Target, a polymerase beta nucleotidyltransferase domain-containing protein from Candidatus Collierbacteria: MRTHKAPNPQLMAYFEKEILPLVPYELKTFDDRLNLAGLPQRKYFLFGSFAEGKPSLRSDVDVAVVFDDLEIVLSSAFYGLLGEKGMLTRIKGARVEMTLFDEDDIEIMRHENPGIREIKAERENISPERLG

Starting nanobody (VHH): QVQLVESGGGLVQAGGSLRLSCAASGFTGSIDLMAWYRQAPGKEREWVAAILKATGRPRYADSVKGRFTISRDNAKNTVYLQMNSLKPEDTAVYYCNVLVITGGALFLHYWGQGTQVTVSA

Backbone model:
């Protein structure tokens, strides 16, 4: 489906320069907590309006979390409270929202929107050309 | 205040059916997943079925595939478990669970009080 909203290149440039490089650092903290909890390997993907190139000033930074095997997550004996309900991480005022997908879901979404891309939960994997 | 209210449990003969319901209220954020778990006497609580918020895709434990169906009504924040071809080994307390994942937290699980399902031979 074609969108009717023109890209906002200034907002996209700001996102790519100021926000996107900090997303891996936030993800690293989250990913480390998942490792400590013994959860299975997972990947992270940018989706939503920033991945589509059509953000507004109120757009969240939407990150999909995808586990290799969701059944292992569901079967985990670790069901304790690991954080506070409703708490969101912000990056330069932009709210980061995480959403759970399985691997089949993300494959369908990436086929429909090639702007969806993987984000590594690592600091050294971000290069300057991704900023601009 | 967050509340999960299960209903629909009871006593049924083997081969019978029951439909469980769980109504969720008081959530201020997004729900990522709604699920059913069960705990039989002397056993660990185990996952039974789950439904993802993003896609509505159902998932089932191997022991219930083909017999149980999970579904949801998003307008009511309600999840259902249709249990067919019940066996005595399905006897357990069934718990509703809601999972919320946030950027600042790993997992936030909310549990109902449970509803007893007893399947007689």
């Amino acid at each position: 489906m074609r969108t009717h909203k023109a890209p906002n290149p200034q907002l996209m440039a700001y996102f790519e320069k100021e926000i996107l490089p900090l997303v891996p650092y936030e993800l690293k903290t989250f990913d480390d907590r998942l490792n400590l909890a013994g959860l299975p390997q997972r990947k992270y993907f940018l989706f939503g309006s920033f991945a589509e190139g059509k953000p507004s000033l109120r757009s969240d930074v939407d990150v999909a979390v995808v586990f290799d095997d969701l059944e292992i997550v569901l079967s985990s004996a670790f069901y304790g409270l690991l954080g506070e309900k409703g708490m969101l991480t912000r990056i330069k005022g932009a709210r980061v929202e995480m959403t759970l997908f399985d691997e089949d879901d993300i494959e369908i979404m990436r086929h429909e929107n090639p702007g969806i891309r993987e984000i590594k939960a690592e600091r050294e994997n971000i290069s300057p050309e991704r900023l601009g | 205040q967050v509340q999960l209210v299960e209903s629909g449990g009871g006593l049924v003969q083997a081969g019978g059916s029951l439909r469980l319901s769980c109504a969720a209220s008081g959530f201020t954020g997004s729900i990522d997943l709604m699920a059913w778990y069960r705990q039989a006497p002397g056993k660990e609580r185990e996952w039974v079925a789950a439904i993802l918020k993003a896609t509505g895709r159902p998932r089932y434990a191997d022991s219930v595939k083909g017999r149980f169906t999970i579904s949801r009504d998003n307008a009511k924040n309600t999840v259902y478990l249709q249990m067919n071809s019940l066996k005595p080994e399905d006897t357990a307390v069934y718990y509703c669970n809601v999972l919320v994942i946030t950027g600042g937290a790993l997992f936030l699980h909310y549990w109902g009080q449970g509803t007893q399902v007893t399947v007689s031979a």

The site spans helices, strands and loops of the target. The binder's CDR3 lies against a largely hydrophobic surface that includes target Phe30, Leu34 and Leu82, while CDR2 meets target Phe101, Asp102 and Asp105. Binder Asp32 hydrogen-bonds to the backbone of target Leu100, and framework aromatics rest on target Leu74 and Tyr79. Numbering is sequential along each chain, and all mutations are in the binder. Every structure and effect described here comes from prediction, with no binding measured.

## Step 1: Ala50→Phe

Ala50, in CDR2, packs against target Leu74. With phenylalanine here, predicted binding is unchanged. The ring also reaches target Leu70, but a distant hydrogen bond to target Arg33 is lost, possibly offsetting the gain. The starting design remains the running best.

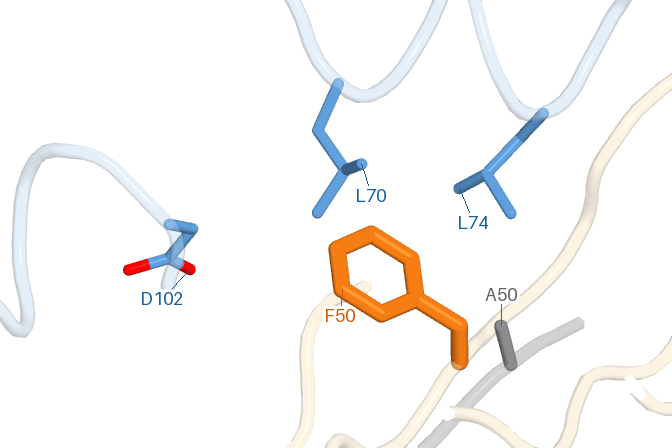
Ala50→Phe beside target Leu70 and Leu74, with the old side chain gray, the new one orange and target residues blue. These views use one predicted model apiece and draw its polar contacts as dashes; the description keeps to bonds found in a majority of the models.

## Step 2: Arg57→Ser

Arg57, in CDR2, forms salt bridges with target Asp102 and Asp105. Predicted binding holds steady with serine, which hardly reaches either aspartate. These charge pairs may add little because water competes for them. Arginine stays.

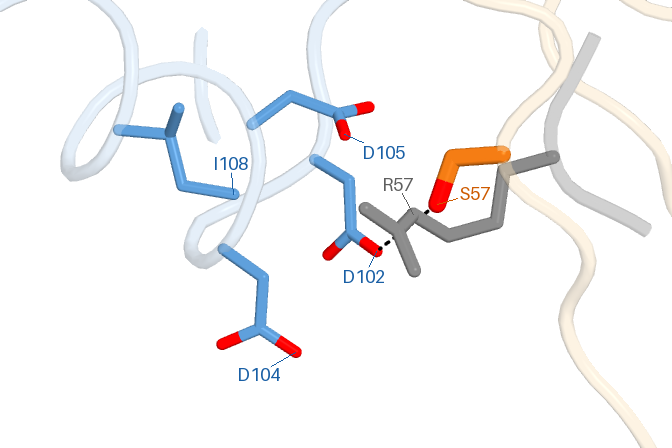
Arg57→Ser near target Asp102, Asp104 and Asp105.

## Step 3: Thr102→Leu + Leu108→Val

In CDR3, Thr102 touches target Gly86 and hydrogen-bonds to the Met87 backbone, while Leu108 lies on target Leu81, Gly83 and Lys85. The pair leaves predicted binding unchanged and is not kept. Leu102 finds no stable partner and Val108 only grazes target Gly83, suggesting that the original contacts are dispensable.

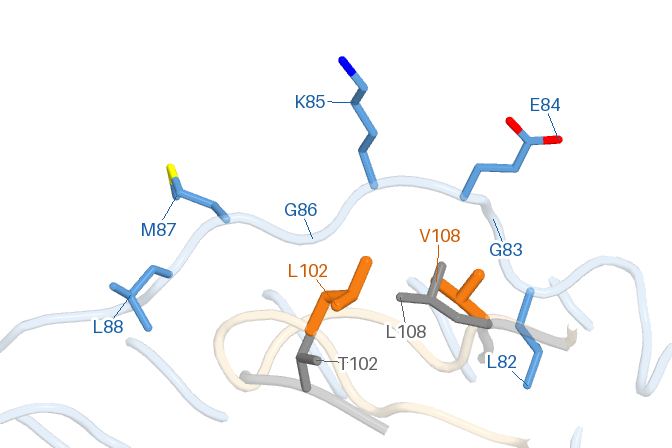
Thr102→Leu + Leu108→Val along the target loop from Leu82 to Leu88.

## Step 4: Ile101→Leu

Ile101, in CDR3, contacts target Leu100. Predicted binding is unaffected by the swap. Leucine turns to target Val65 and Met98, apparently trading one hydrophobic contact for a comparable one. Isoleucine is retained.

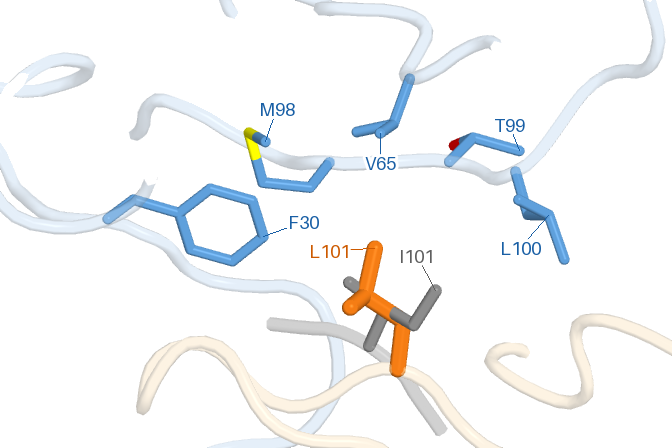
Ile101→Leu near target Val65, Met98 and Leu100.

## Step 5: Thr28→Ala + Leu108→Ile

Thr28, in CDR1, has no persistent target contact, and Leu108 rests on target Leu81, Gly83 and Lys85. Predicted binding is unchanged, so neither mutation is adopted. Ala28 stays clear of the target and Ile108 merely brushes the loop, again suggesting that close packing at 108 matters little.

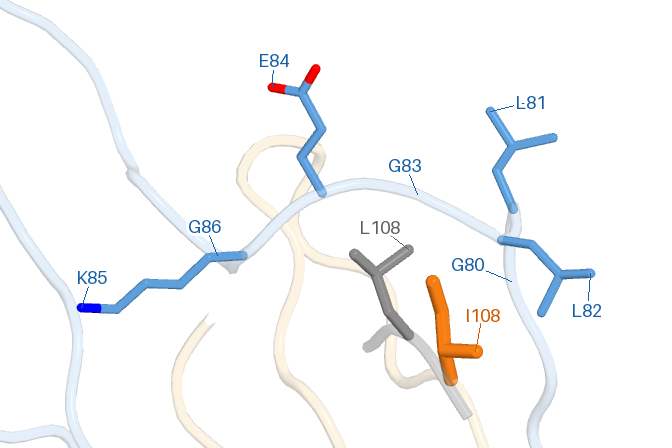
Leu108→Ile beside target Gly80, Leu81 and Gly83.

## Step 6: Gly103→Leu

Gly103, in CDR3, hydrogen-bonds through its backbone to target Thr89. With leucine, predicted binding is improved, and this design becomes the running best. The new side chain packs among target Glu26, Phe30, Ile91, Val96 and Met98. It probably fills a mostly hydrophobic pocket between helix and strand that glycine leaves empty.

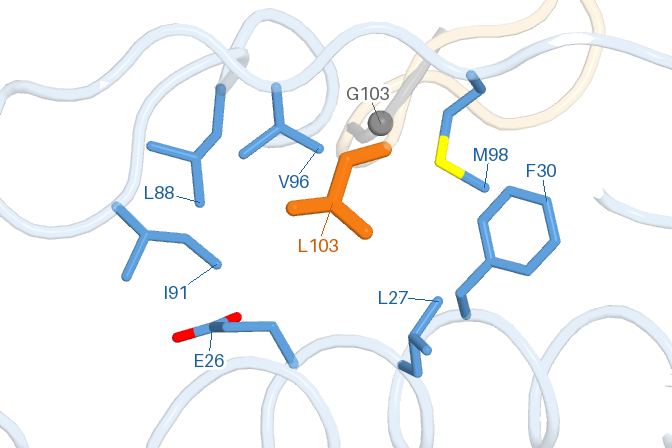
Gly103→Leu among target Glu26, Phe30, Ile91, Val96 and Met98.

## Step 7: Leu103→Ile

Leu103 occupies the pocket lined by target Phe30, Val96 and Met98. Its isomer gives no change in predicted binding. Isoleucine keeps target Glu26, Val96 and Met98, and exchanges Phe30 and Ile91 for Leu27 and Thr89. The pocket seems to accept either branching pattern, and leucine stays.

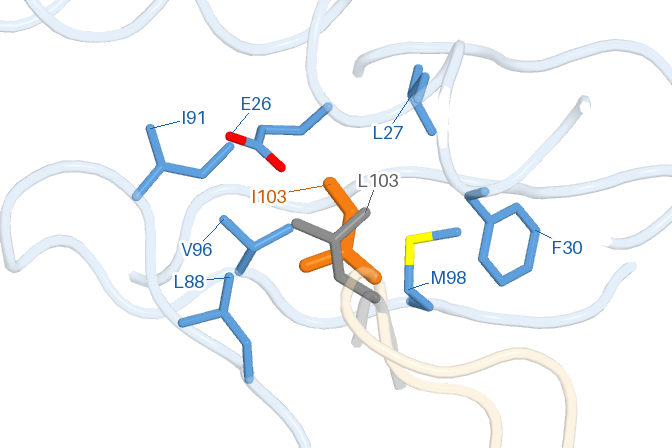
Leu103→Ile among target Leu27, Phe30, Val96 and Met98.

## Step 8: Thr102→Asp

In the running best, Thr102 packs against target Thr89. Aspartate improves predicted binding and is carried forward. It hydrogen-bonds to both the backbone and side chain of target Thr89, and binder Leu103 and Gly104 also engage that residue. The short carboxylate may steady the CDR3 tip beside the pocket.

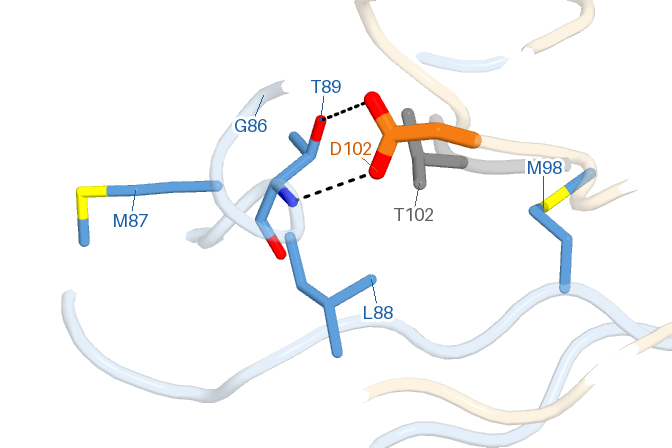
Thr102→Asp beside target Met87, Leu88 and Thr89.

## Step 9: Thr55→Val

Thr55, in CDR2, packs on target Phe101 and Asp105 and hydrogen-bonds to the latter. Predicted binding is reduced with valine. It still touches target Asp105 but loses the hydrogen bond and the Phe101 contact. The two side chains are similar in shape, so the missing hydroxyl is the likely cause. Threonine is kept.

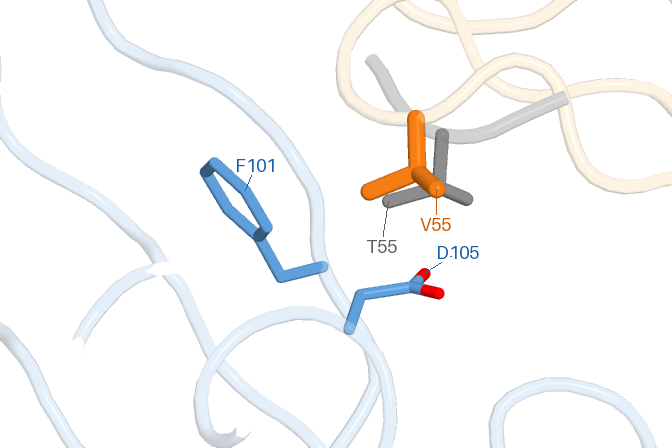
Thr55→Val beside target Phe101 and Asp105.

## Step 10: Ala50→Ile + Leu103→Phe

Ala50 touches target Leu74, and Leu103 contacts target Glu26, Leu27, Phe30, Thr89, Val96 and Met98. Together the mutations reduce predicted binding and are dropped. Ile50 still meets target Leu74, while Phe103 keeps every partner except Phe30. The ring may fit the pocket poorly, though an effect of Ile50 cannot be excluded.

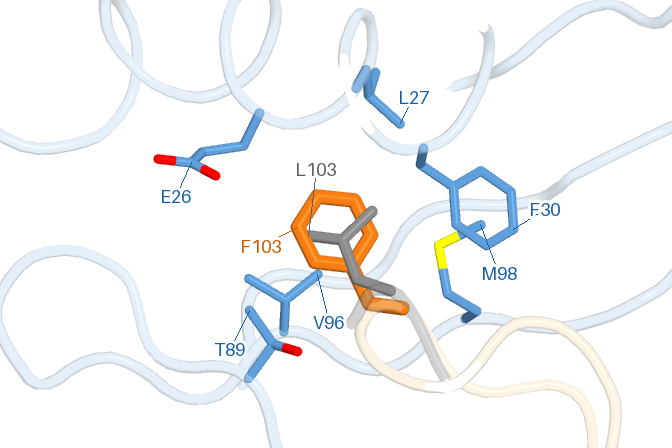
Leu103→Phe among target Glu26, Phe30, Val96 and Met98.

## Step 11: Arg57→Tyr + Leu103→Asp

Arg57 lies against target Asp102, Asp104 and Asp105, forming a salt bridge with the last, and Leu103 sits in the pocket. Predicted binding is greatly reduced, and the pair is discarded. The binder shifts its pose, leaving Tyr57 scarcely touching target Asp105 and Asp103 outside the pocket, near target Arg90 and Arg95. The cost of burying a carboxylate is a plausible cause, but neither mutation is tested alone.

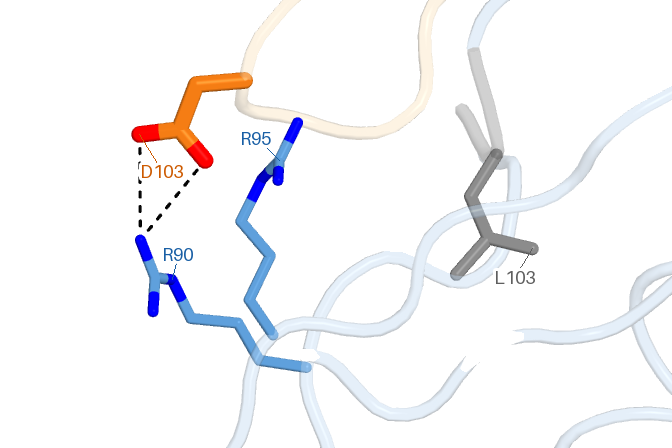
Leu103→Asp near target Arg90 and Arg95, with the old binder laid onto the new pose.

## Step 12: Ala105→Ile + Leu106→Met

In CDR3, Ala105 grazes target Leu82 and Glu84, and Leu106 packs on target Phe30 and Arg33. The result is reduced predicted binding, so the running best stands. Ile105 reaches target Lys85 and Gly86, while Met106 adds target Leu81 to the earlier partners. These added contacts do not explain the decline.

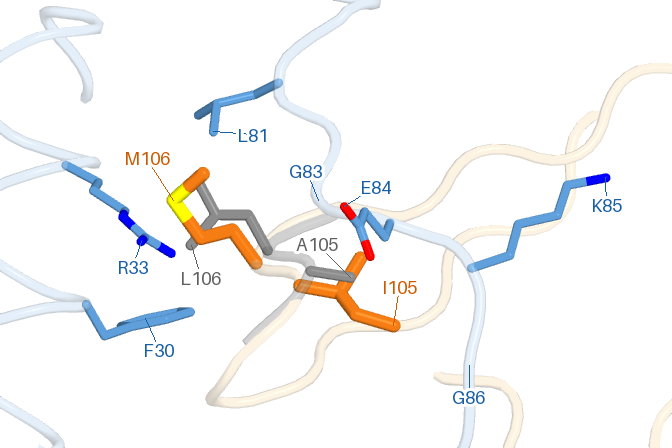
Ala105→Ile + Leu106→Met near target Phe30, Arg33, Leu81 and Lys85.

## Step 13: Asp102→His

Binder Asp102 hydrogen-bonds to the backbone and side chain of target Thr89. Histidine reduces predicted binding and is not adopted. It packs on that threonine without hydrogen-bonding, and the bond from binder Gly104 disappears too. Loss of this small polar network probably accounts for the drop.

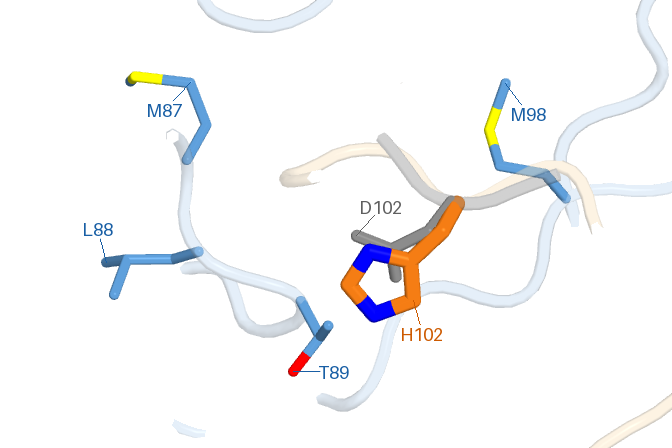
Asp102→His beside target Leu88 and Thr89.

## Step 14: Asp102→Arg + Gly104→Arg

Binder Asp102 bonds to target Thr89, and the Gly104 backbone to target Arg33 and Thr89. With both arginines, predicted binding is unchanged. The Thr89 bonds vanish, but Arg104 keeps the bond to target Arg33 and forms a salt bridge with target Glu26, which may compensate. The running best is retained.

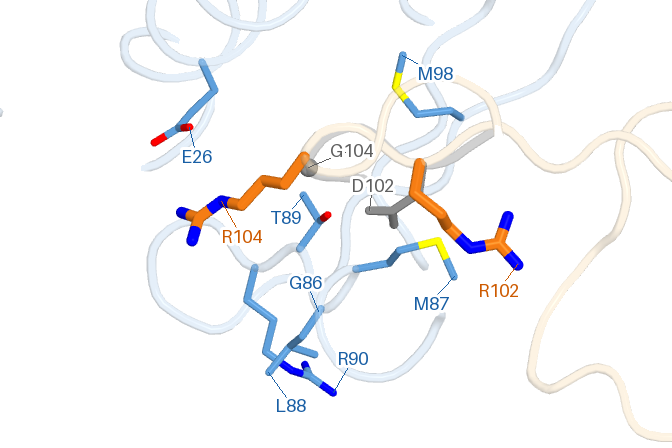
Asp102→Arg + Gly104→Arg near target Glu26, Met87 and Thr89.

## Step 15: Asp102→Gly

This mutation removes the side chain that bonds to target Thr89. Predicted binding is reduced. Glycine makes only faint contact with target Phe30 and Met98, so nothing appears to replace the hydrogen bonds, and the loop may also be more flexible. Aspartate stays.

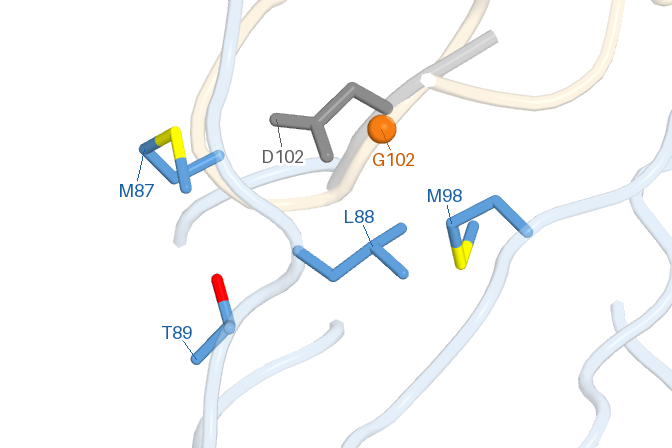
Asp102→Gly near target Thr89 and Met98.

## Step 16: Leu33→Val + Phe107→Leu

Leu33, in CDR1, packs on target Leu74 and Leu100, and Phe107, in CDR3, on target Leu39, Phe67, Val73 and Phe78. Predicted binding is improved, making this the running best. Val33 withdraws to light contact, and Leu107 sits against target Leu34, Leu39 and Phe78. Elsewhere, binder Ile101 gains target Val65, and binder Arg59 gains target Leu70 and a salt bridge with target Glu103. Smaller side chains may let the binder settle better, but the credit cannot be divided.

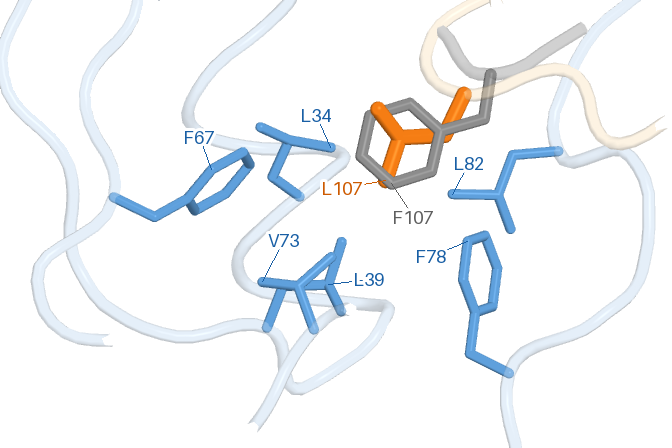
Phe107→Leu among target Leu34, Leu39, Phe67 and Phe78.

## Step 17: Ala105→Leu + Leu106→Gly

Ala105 skims target Leu82, Gly83 and Glu84, while Leu106 packs on target Phe30, Arg33 and Leu82. Predicted binding stays level, and the pair is not kept. Both new residues touch the target only lightly, suggesting that the packing of Leu106 is not essential in this combination.

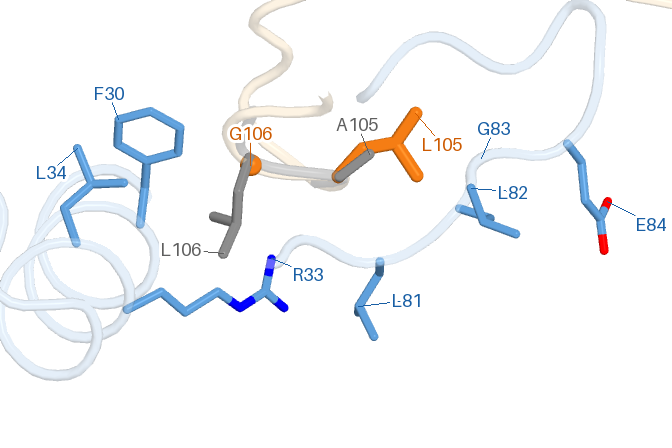
Ala105→Leu + Leu106→Gly near target Phe30, Arg33 and Leu82.

## Final design

The best design overall carries Leu33→Val + Thr102→Asp + Gly103→Leu + Phe107→Leu. Its predicted binding is greatly improved over the start, with moderate confidence in the modelled interface.

Final sequence: QVQLVESGGGLVQAGGSLRLSCAASGFTGSIDVMAWYRQAPGKEREWVAAILKATGRPRYADSVKGRFTISRDNAKNTVYLQMNSLKPEDTAVYYCNVLVIDLGALLLHYWGQGTQVTVSA

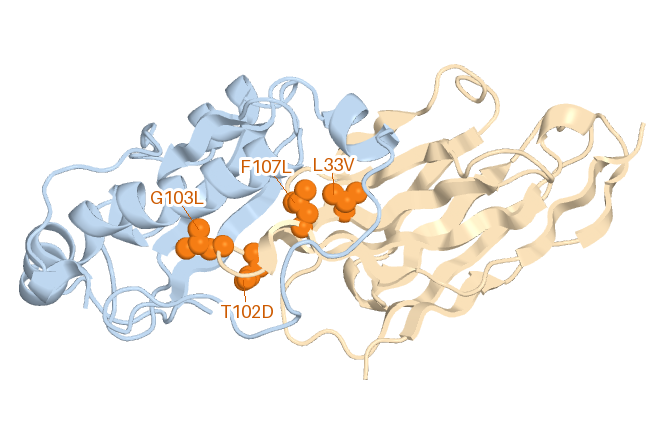
The final complex, with the target pale blue, the binder pale orange and side chains that differ from the start as orange spheres.

The predictions favor leucine or isoleucine at binder position 103, in the pocket around target Leu27, Phe30, Val96 and Met98. They favor aspartate at 102 beside target Thr89, although its hydrogen bonds do not persist in the final model, and threonine at 55 to bond with target Asp105. Valine at 33 and leucine at 107 are favored as a pair, the latter against target Leu34, Leu39 and Phe78. Binder Asp32 on target Leu100 and the framework aromatics on target Leu74 and Tyr79 also remain in the interface, but are untested.

The predictions argue against valine at 55 and against histidine or glycine at 102. Aspartate or phenylalanine at 103 and the Ile105 and Met106 pair also look unfavorable, though each is seen only in a double mutant. Positions 57, 101 and 108 tolerate some substitution, and extra contacts alone do not reliably improve predicted binding.